Target, the bacterial flagellar protein FlbD: MIRLTRLNGKEYVLNALLIESLEATPDTMITLINGKKFVIRESIPEVIHTLKEFYRDINAIKASIIQHTEIEKGGMENG

Starting binder, a nanobody: QVQLVETGGGLVQTGGSLRLSCKASGRTDGIIFMGWFRQAPGKERDFVAKIQVILGIPTYADSVKGRFTISRDNASNMVYLLMNNLKPEDTAVYYCAALDIFNLYRRPLGGFAYWGQGTQVTVSS

Folding the sequences together gives this model.
């Protein structure tokens, strides 16, 4: 989940995985997979940075879980 | 950095079916959407379908809804396009495409920046 600020100042908590595209109008407009659109105060660079952190955290969590599971199941076959 | 390879194209009769496959390799951890586009002779490349690689939520062009199904195998970085009830209008070169997080900013072709070589699908009468 990421936190964004609508133009009216209200906070929105959004599942970043639902984001389909970004465009400037002159503020940032987010389009979701379902076609819904939101205009927010954050700039395109700010949103991209937030998304990079979000996806990095998700990937790091997934990689750690998979590696831990494989080590426990793989047992003594490690070279 | 990302390589996409399509397979499964060919010649099929009207009403027939084909399944296209796309294998992604290389630095795929930044890929958030994979999808299919097509280009008929003399026309521009058109969107067909895409899938969000984590959620598995598909999106289809209106012209293929109910006939085409996009799916993804999480373990193999494979994306499939099952095409049923094919029509002559579906004749095109089909391209697998991928969208990186850095390409979410509005761009031509929906921000898809990585492309396969294309596979020909020909639907005959």
């Amino acid at each position: 989940m990421i936190r964004l600020t609508r133009l009216n100042g209200k906070e929105y908590v959004l599942n970043a995985l639902l984001i389909e595209s970004l465009e400037a109008t002159p503020d940032t407009m987010i389009t979701l997979i379902n076609g819904k659109k939101f205009v927010i105060r954050e700039s395109i660079p700010e949103v991209i940075h937030t998304l990079k952190e979000f996806y990095r955290d998700i990937n790091a969590i997934k990689a750690s879980i998979i590696q831990h599971t494989e080590i426990e199941k793989g047992g003594m076959e490690n070279g | 950095q990302v390589q996409l390879v399509e397979t499964g194209g060919g010649l099929v009769q009207t009403g027939g079916s084909l399944r296209l496959s796309c294998k992604a390799s290389g630095r795929t951890d930044g890929i958030i959407f994979m999808g299919w586009f097509r280009q008929a002779p003399g026309k521009e490349r058109d969107f067909v379908a895409k899938i969000q690689v984590i959620l598995g939520i598909p999106t289809y062009a209106d012209s293929v809804k109910g006939r085409f199904t996009i799916s993804r195998d999480n373990a193999s970085n494979m994306v499939y396009l099952l095409m049923n009830n094919l029509k002559p209008e579906d004749t095109a070169v089909y391209y697998c495409a991928a969208l990186d997080i850095f390409n979410l900013y509005r761009r031509p072709l929906g921000g898809f920046a990585y492309w396969g070589q294309g596979t020909q699908v020909t639907v005959s009468s």

The nanobody covers FlbD's L17 to E23, I33, and a helical face running from I44 to N59. Both chains are numbered sequentially, without an antibody numbering scheme. Every structure and binding effect here is computed, and none is measured. Mutations are always in the binder, and each variant is compared with the parent sequence, the best design so far.

## Variant 1: Q52V/R106H

In CDR2, Q52 lies against target L17 and I33 and hydrogen-bonds to Y55 and the L17 backbone. In CDR3, R106 forms a salt bridge with target E23 and a backbone bond with L22. The pair is predicted to be affinity-reducing. No reliable pose emerges, perhaps because valine cannot make glutamine's hydrogen bonds and histidine is mostly uncharged.

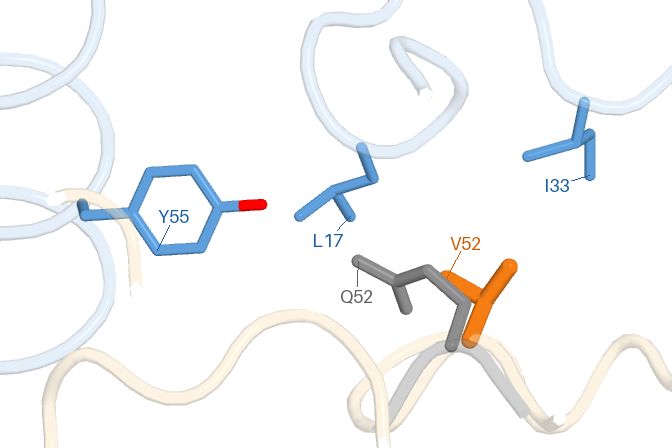
Q52V with target L17, I33 and Y55, showing the old side chain in gray, the new one in orange and target residues in blue. Each close-up shows one of several predicted models, with close polar atoms joined by dashes; the text follows the consensus of the predictions, so the two can differ.

## Variant 2: D29L/G30Y

In CDR1, D29 makes a backbone hydrogen bond to target N59, and G30 has no lasting contact. These mutations push predicted binding sharply upward. L29 rests on target N59 and Y30 on K52 and Y55, probably burying more of the helix, although Q52 loses its bond to target Y55. This becomes the parent sequence.

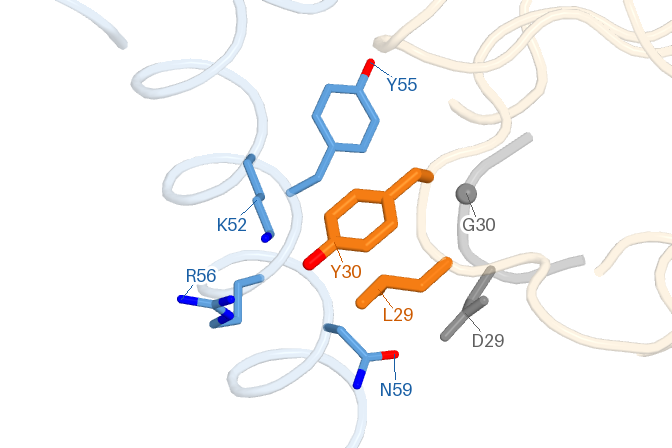
D29L/G30Y with target K52, Y55, R56 and N59.

## Variant 3: Y30R/Y105Q

Y30 covers target K52 and Y55, while Y105 in CDR3 lies on I44 and I48. In silico, this pair should lower affinity. R30 finds no stable contact, and Q105 keeps only target I44. Lost aromatic packing at either position could be responsible.

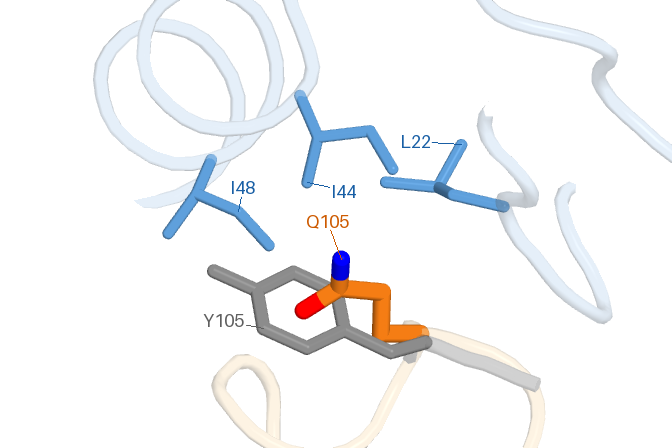
Y105Q with target L22, I44 and I48.

## Variant 4: Y30D/Y105W

The same tyrosines, on target K52/Y55 and I44/I48, now become aspartate and tryptophan. The predicted effect is affinity-reducing. W105 touches target L22 and I44, but D30 makes no lasting contact. Neither charge at position 30 reproduces the ring's packing, a plausible cost in both variants.

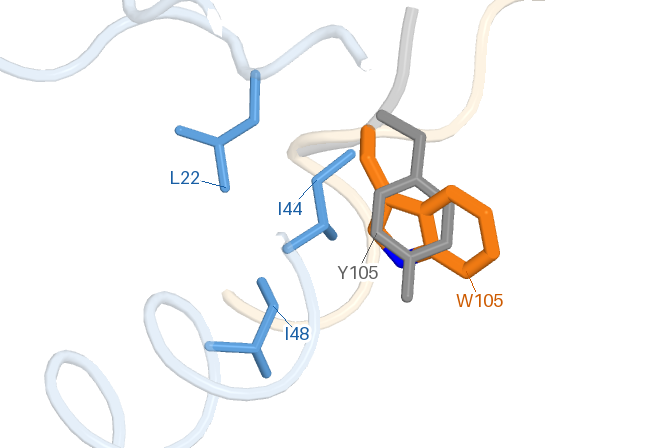
Y105W with target L22, I44 and I48.

## Variant 5: L55F/L104D

Binder L55 in CDR2 touches target L17. L104 in CDR3 sits against target I19 and L22 and pairs its backbone with that of L22. This variant sends predicted binding steeply downward, leaving no dependable pose. A charge among hydrophobic residues is probably costly, though the bulkier F55 may contribute.

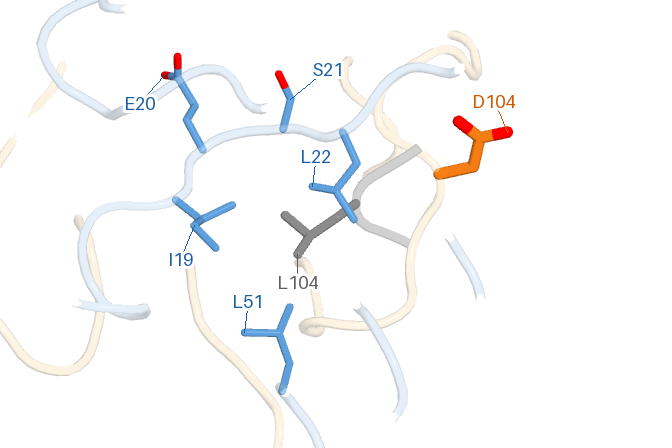
L104D, laid onto the parent's pose, with target I19, E20, S21, L22 and L51.

## Variant 6: I32V/Y105N

I32 in CDR1 touches target Y55, and Y105 covers I44 and I48. In silico, these mutations should raise affinity. V32 still reaches target Y55, and N105 settles against L22 and I44. The contacts do not explain the gain, but a ring at 105 appears dispensable. Both mutations join the parent sequence.

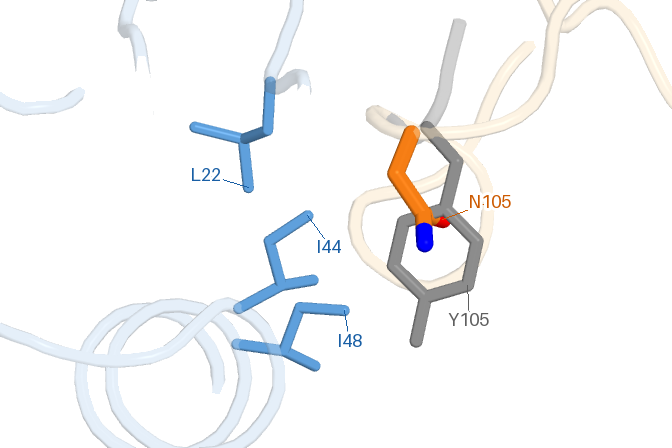
Y105N with target L22, I44 and I48.

## Variant 7: F33H/L104Q

F33 in CDR1 lies across target E20 and I33, and L104 holds L22 through side chain and backbone. The prediction is strongly affinity-reducing. The complex cannot be placed with confidence, possibly because both mutations put polar groups where hydrophobic ones were packed.

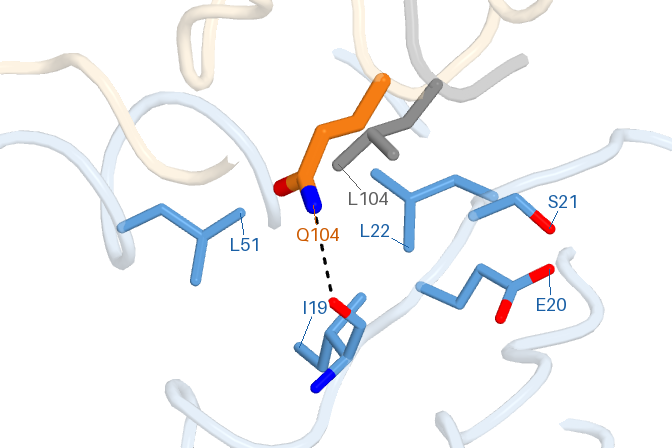
L104Q with target I19, E20, S21, L22 and L51.

## Variant 8: V32R/N105D

V32 contacts target Y55, and N105 contacts L22 and I44. Together, the mutations move predicted binding downward. R32 keeps target Y55 and hydrogen-bonds to the backbone of I19 and E20, but Q52 loses its bond to target L17, and D105 only grazes L22. The new bonds apparently do not repay these losses.

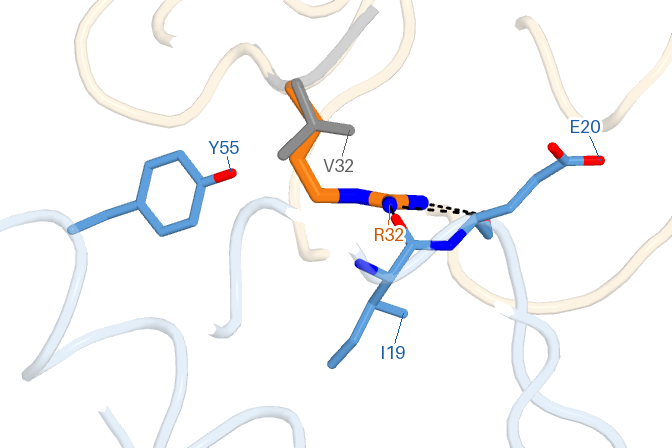
V32R with target I19, E20 and Y55.

## Variant 9: F33L/L104I

F33, on target E20 and I33, and L104, on L22, both receive aliphatic replacements. In silico, affinity should fall substantially. I104 keeps the backbone bond and touches target I19 through L22, I48 and L51. However, L33 misses target I33, and binder F102 leaves I48. Wider contact at one position may come at the expense of its neighbors' fit.

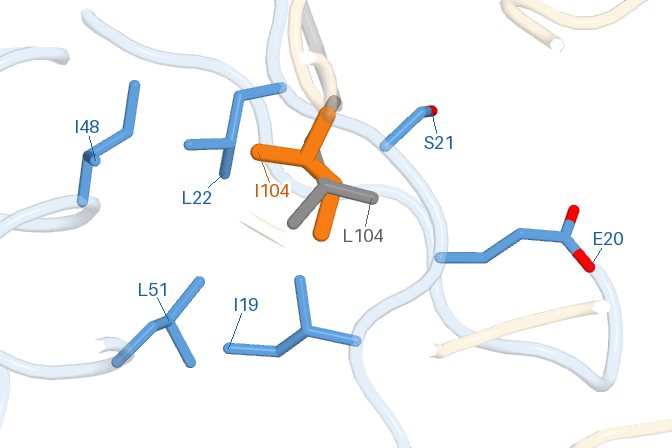
L104I with target I19, E20, S21, L22, I48 and L51.

## Variant 10: Q52F/I101V

Q52 bonds to the target's L17 backbone and touches I33, while I101 in CDR3 nestles against L51, K52 and Y55. This pair is predicted to be strongly affinity-reducing, and no trustworthy pose results. Phenylalanine, like valine earlier, cannot supply a side-chain hydrogen bond at 52, and V101 may underfill its site.

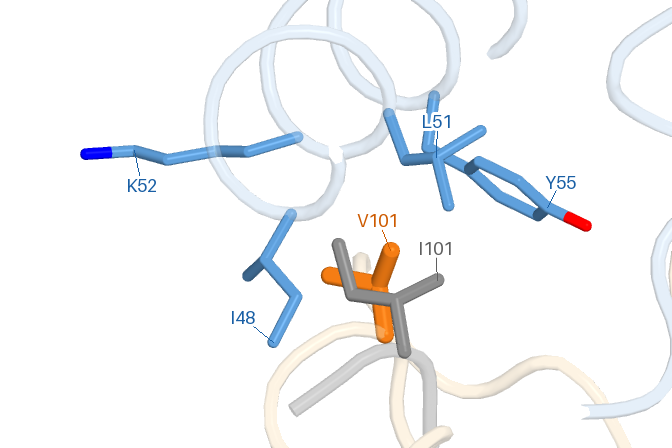
I101V with target I48, L51, K52 and Y55.

## Variant 11: I101K/L104I

I101 sits on target L51, K52 and Y55, and L104 on L22. The mutations drive predicted binding far downward, and the model settles on no clear arrangement. Lysine would bring positive charge into a hydrophobic contact beside target K52, although I104 has now appeared in two losing variants.

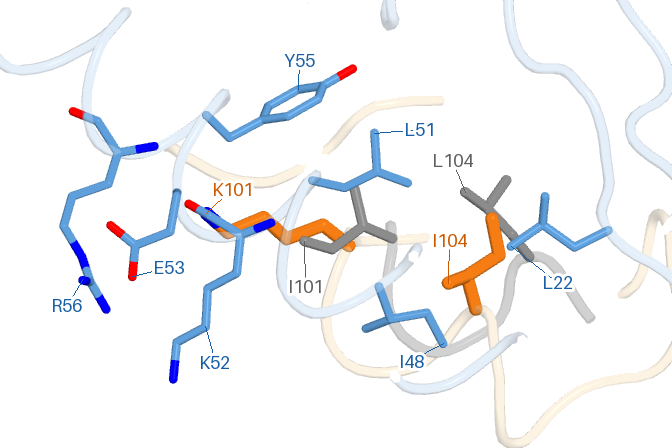
I101K/L104I, laid onto the parent's pose, with target L22, I48, L51, K52, E53, Y55 and R56.

## Variant 12: L55A/I101E

Binder L55 touches target L17, and I101 rests on the helix at L51, K52 and Y55. In silico, this combination should lower affinity greatly. The pose is again uncertain. Glutamate might pair with target K52, but burying it is probably costly, and alanine offers target L17 little surface.

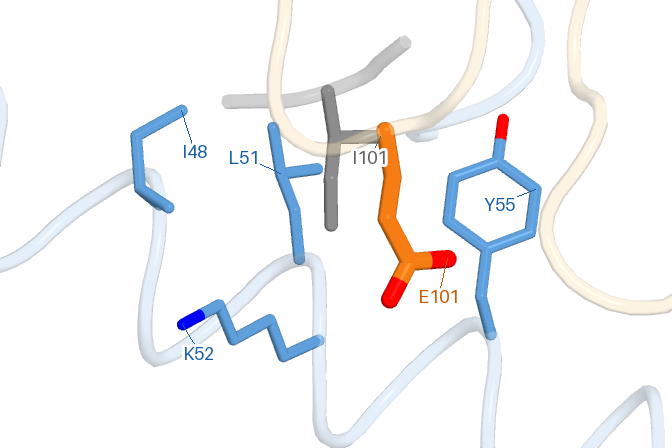
I101E with target I48, L51, K52 and Y55.

## Variant 13: I54K/R106L

I54 in CDR2 touches target L17, while R106 no longer holds any stable contact in this parent. The pair is predicted to be affinity-enhancing. K54 keeps target L17 and adds Y55, plausibly by laying its long side chain against the ring. L106 makes no lasting contact either, so its share is unclear. Both mutations carry forward into the parent sequence.

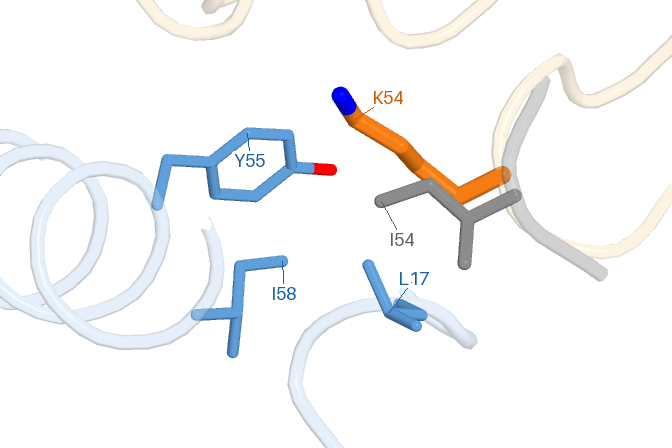
I54K with target L17, Y55 and I58.

## Variant 14: Y30L/L104N

Y30 now spans target K52, Y55 and R56, and L104 remains paired with L22. These mutations pull predicted binding sharply downward, with no convincing pose. Leucine lacks the flat face of the ring at 30, and asparagine offers target L22 less hydrophobic surface. Either could explain the loss.

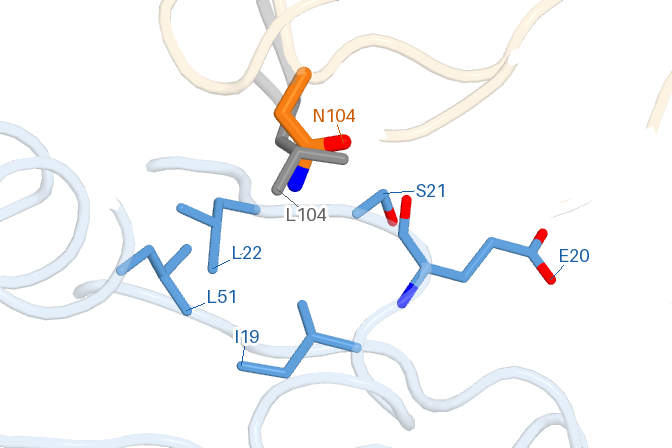
L104N with target I19, E20, S21, L22 and L51.

## Variant 15: L29F/F102L

L29 lies against target R56 and N59, and F102 in CDR3 bridges I48 and K52. In silico, affinity should drop markedly. F29 keeps its neighbors and adds target Y55, whereas L102 retains only K52. Although I101 picks up target I48, losing the ring's coverage there is the likelier cause.

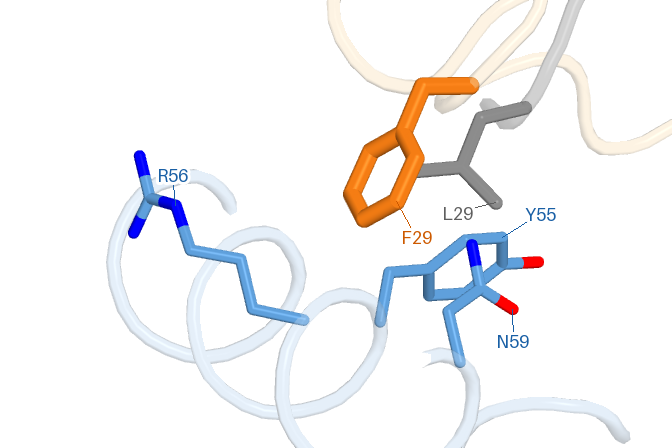
L29F with target Y55, R56 and N59.

## Variant 16: I31P/N105D

I31 in CDR1 just brushes target Y55, and N105 touches L22 and I44. The predicted class is strongly affinity-reducing. Neither new residue keeps a contact, and the binder shifts, taking Y30 off target K52 and Y55, and L29 off N59. Proline may distort CDR1, though D105 also sheds contacts, as it did before.

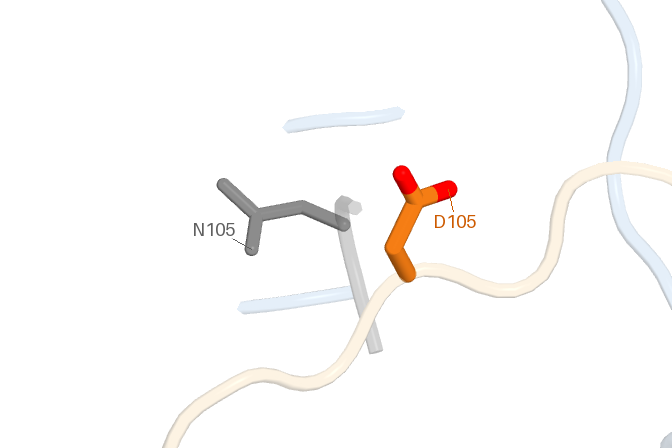
N105D, with the parent laid onto the new pose and no target residue near enough to draw.

## Variant 17: L29E/Y30F

L29 touches target R56 and N59, and Y30 covers K52, Y55 and R56. Basically, this pair leaves predicted binding where it is. E29 only skims target Y55 and N59, while F30 still lies on K52 and Y55. This suggests that the ring at 30 matters more than its hydroxyl or the leucine at 29. The parent sequence stays.

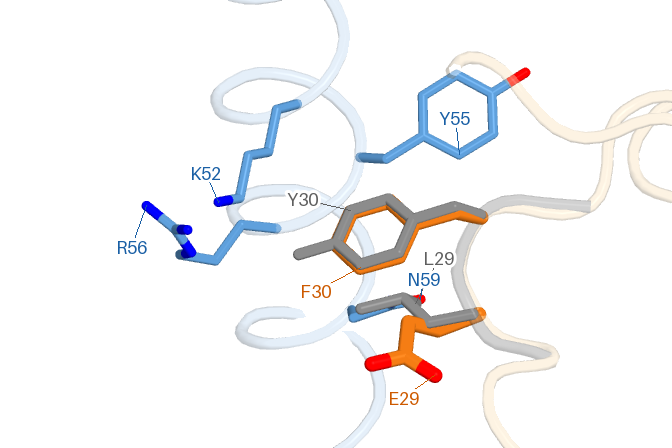
L29E/Y30F with target K52, Y55, R56 and N59.

## Variant 18: I101W/F102M

I101 contacts target L51, K52 and Y55, beside F102 on I48 and K52. In silico, these mutations should lower affinity considerably. W101 keeps those partners and adds target I48, but M102 loses hold and Y30 leaves target K52. Tryptophan may crowd its neighbors, and flexible methionine may be a poor substitute for a ring.

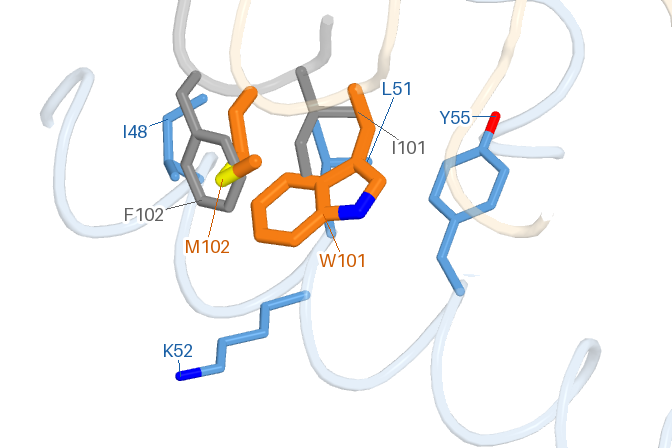
I101W/F102M with target I48, L51, K52 and Y55.

## Variant 19: I101Y/N105W

I101 sits on target L51, K52 and Y55, and N105 on L22 and I44. The pair is predicted to be strongly affinity-reducing. Y101 keeps the same partners, and W105 adds target I48. However, F102 loses target I48, Y30 loses K52, and binder K54 approaches the like charge of target K62. The added bulk seems to displace existing contacts.

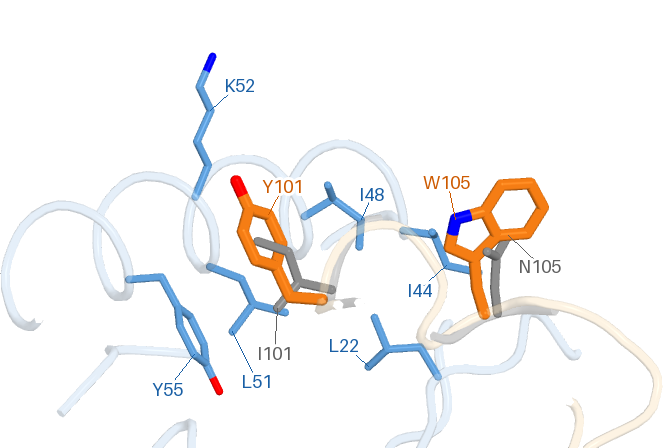
I101Y/N105W with target L22, I44, I48, L51, K52 and Y55.

## The final design

The best design is variant 13: QVQLVETGGGLVQTGGSLRLSCKASGRTLYIVFMGWFRQAPGKERDFVAKIQVKLGIPTYADSVKGRFTISRDNASNMVYLLMNNLKPEDTAVYYCAALDIFNLNLRPLGGFAYWGQGTQVTVSS

It carries D29L/G30Y/I32V/I54K/Y105N/R106L, has a confidently modelled interface, and is predicted to bind far better than the starting nanobody.

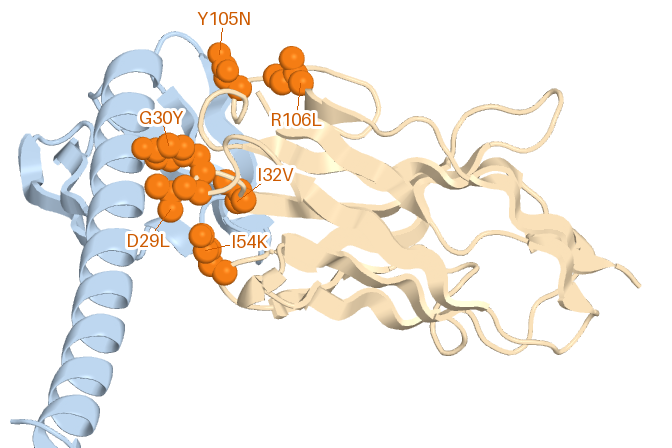
The final complex, with the target in pale blue, the binder in pale orange and the mutated side chains as orange spheres.

## What FlbD wants from a binder

Because the mutations come in pairs, the preferences at single positions are inferences. On the target helix from I48 to R56, the predictions favor close hydrophobic packing: an aromatic ring at binder position 30, isoleucine at 101 and phenylalanine at 102. Along the target strand, they favor leucine at 104, with its backbone bonded to L22, and phenylalanine at 33, over target E20 and I33. Binder K50, which is never varied, supplies a salt bridge to target E20.

Around target L17, the favored arrangement is glutamine at 52 for the backbone hydrogen bond, leucine at 55, and lysine at 54 reaching across to target Y55. Valine at 32 and the small, neutral asparagine at 105 also fit, while positions 29 and 106 appear more permissive.

The predictions argue against charges at 30, 101 and 104, aspartate at 105, proline at 31, and giving up the rings at 33 and 102. Every variant that alters I101 or L104 fares far worse, even with a close chemical relative. Bulk added only to gain contacts is also disfavored, since those gains repeatedly coincide with neighboring residues losing their hold.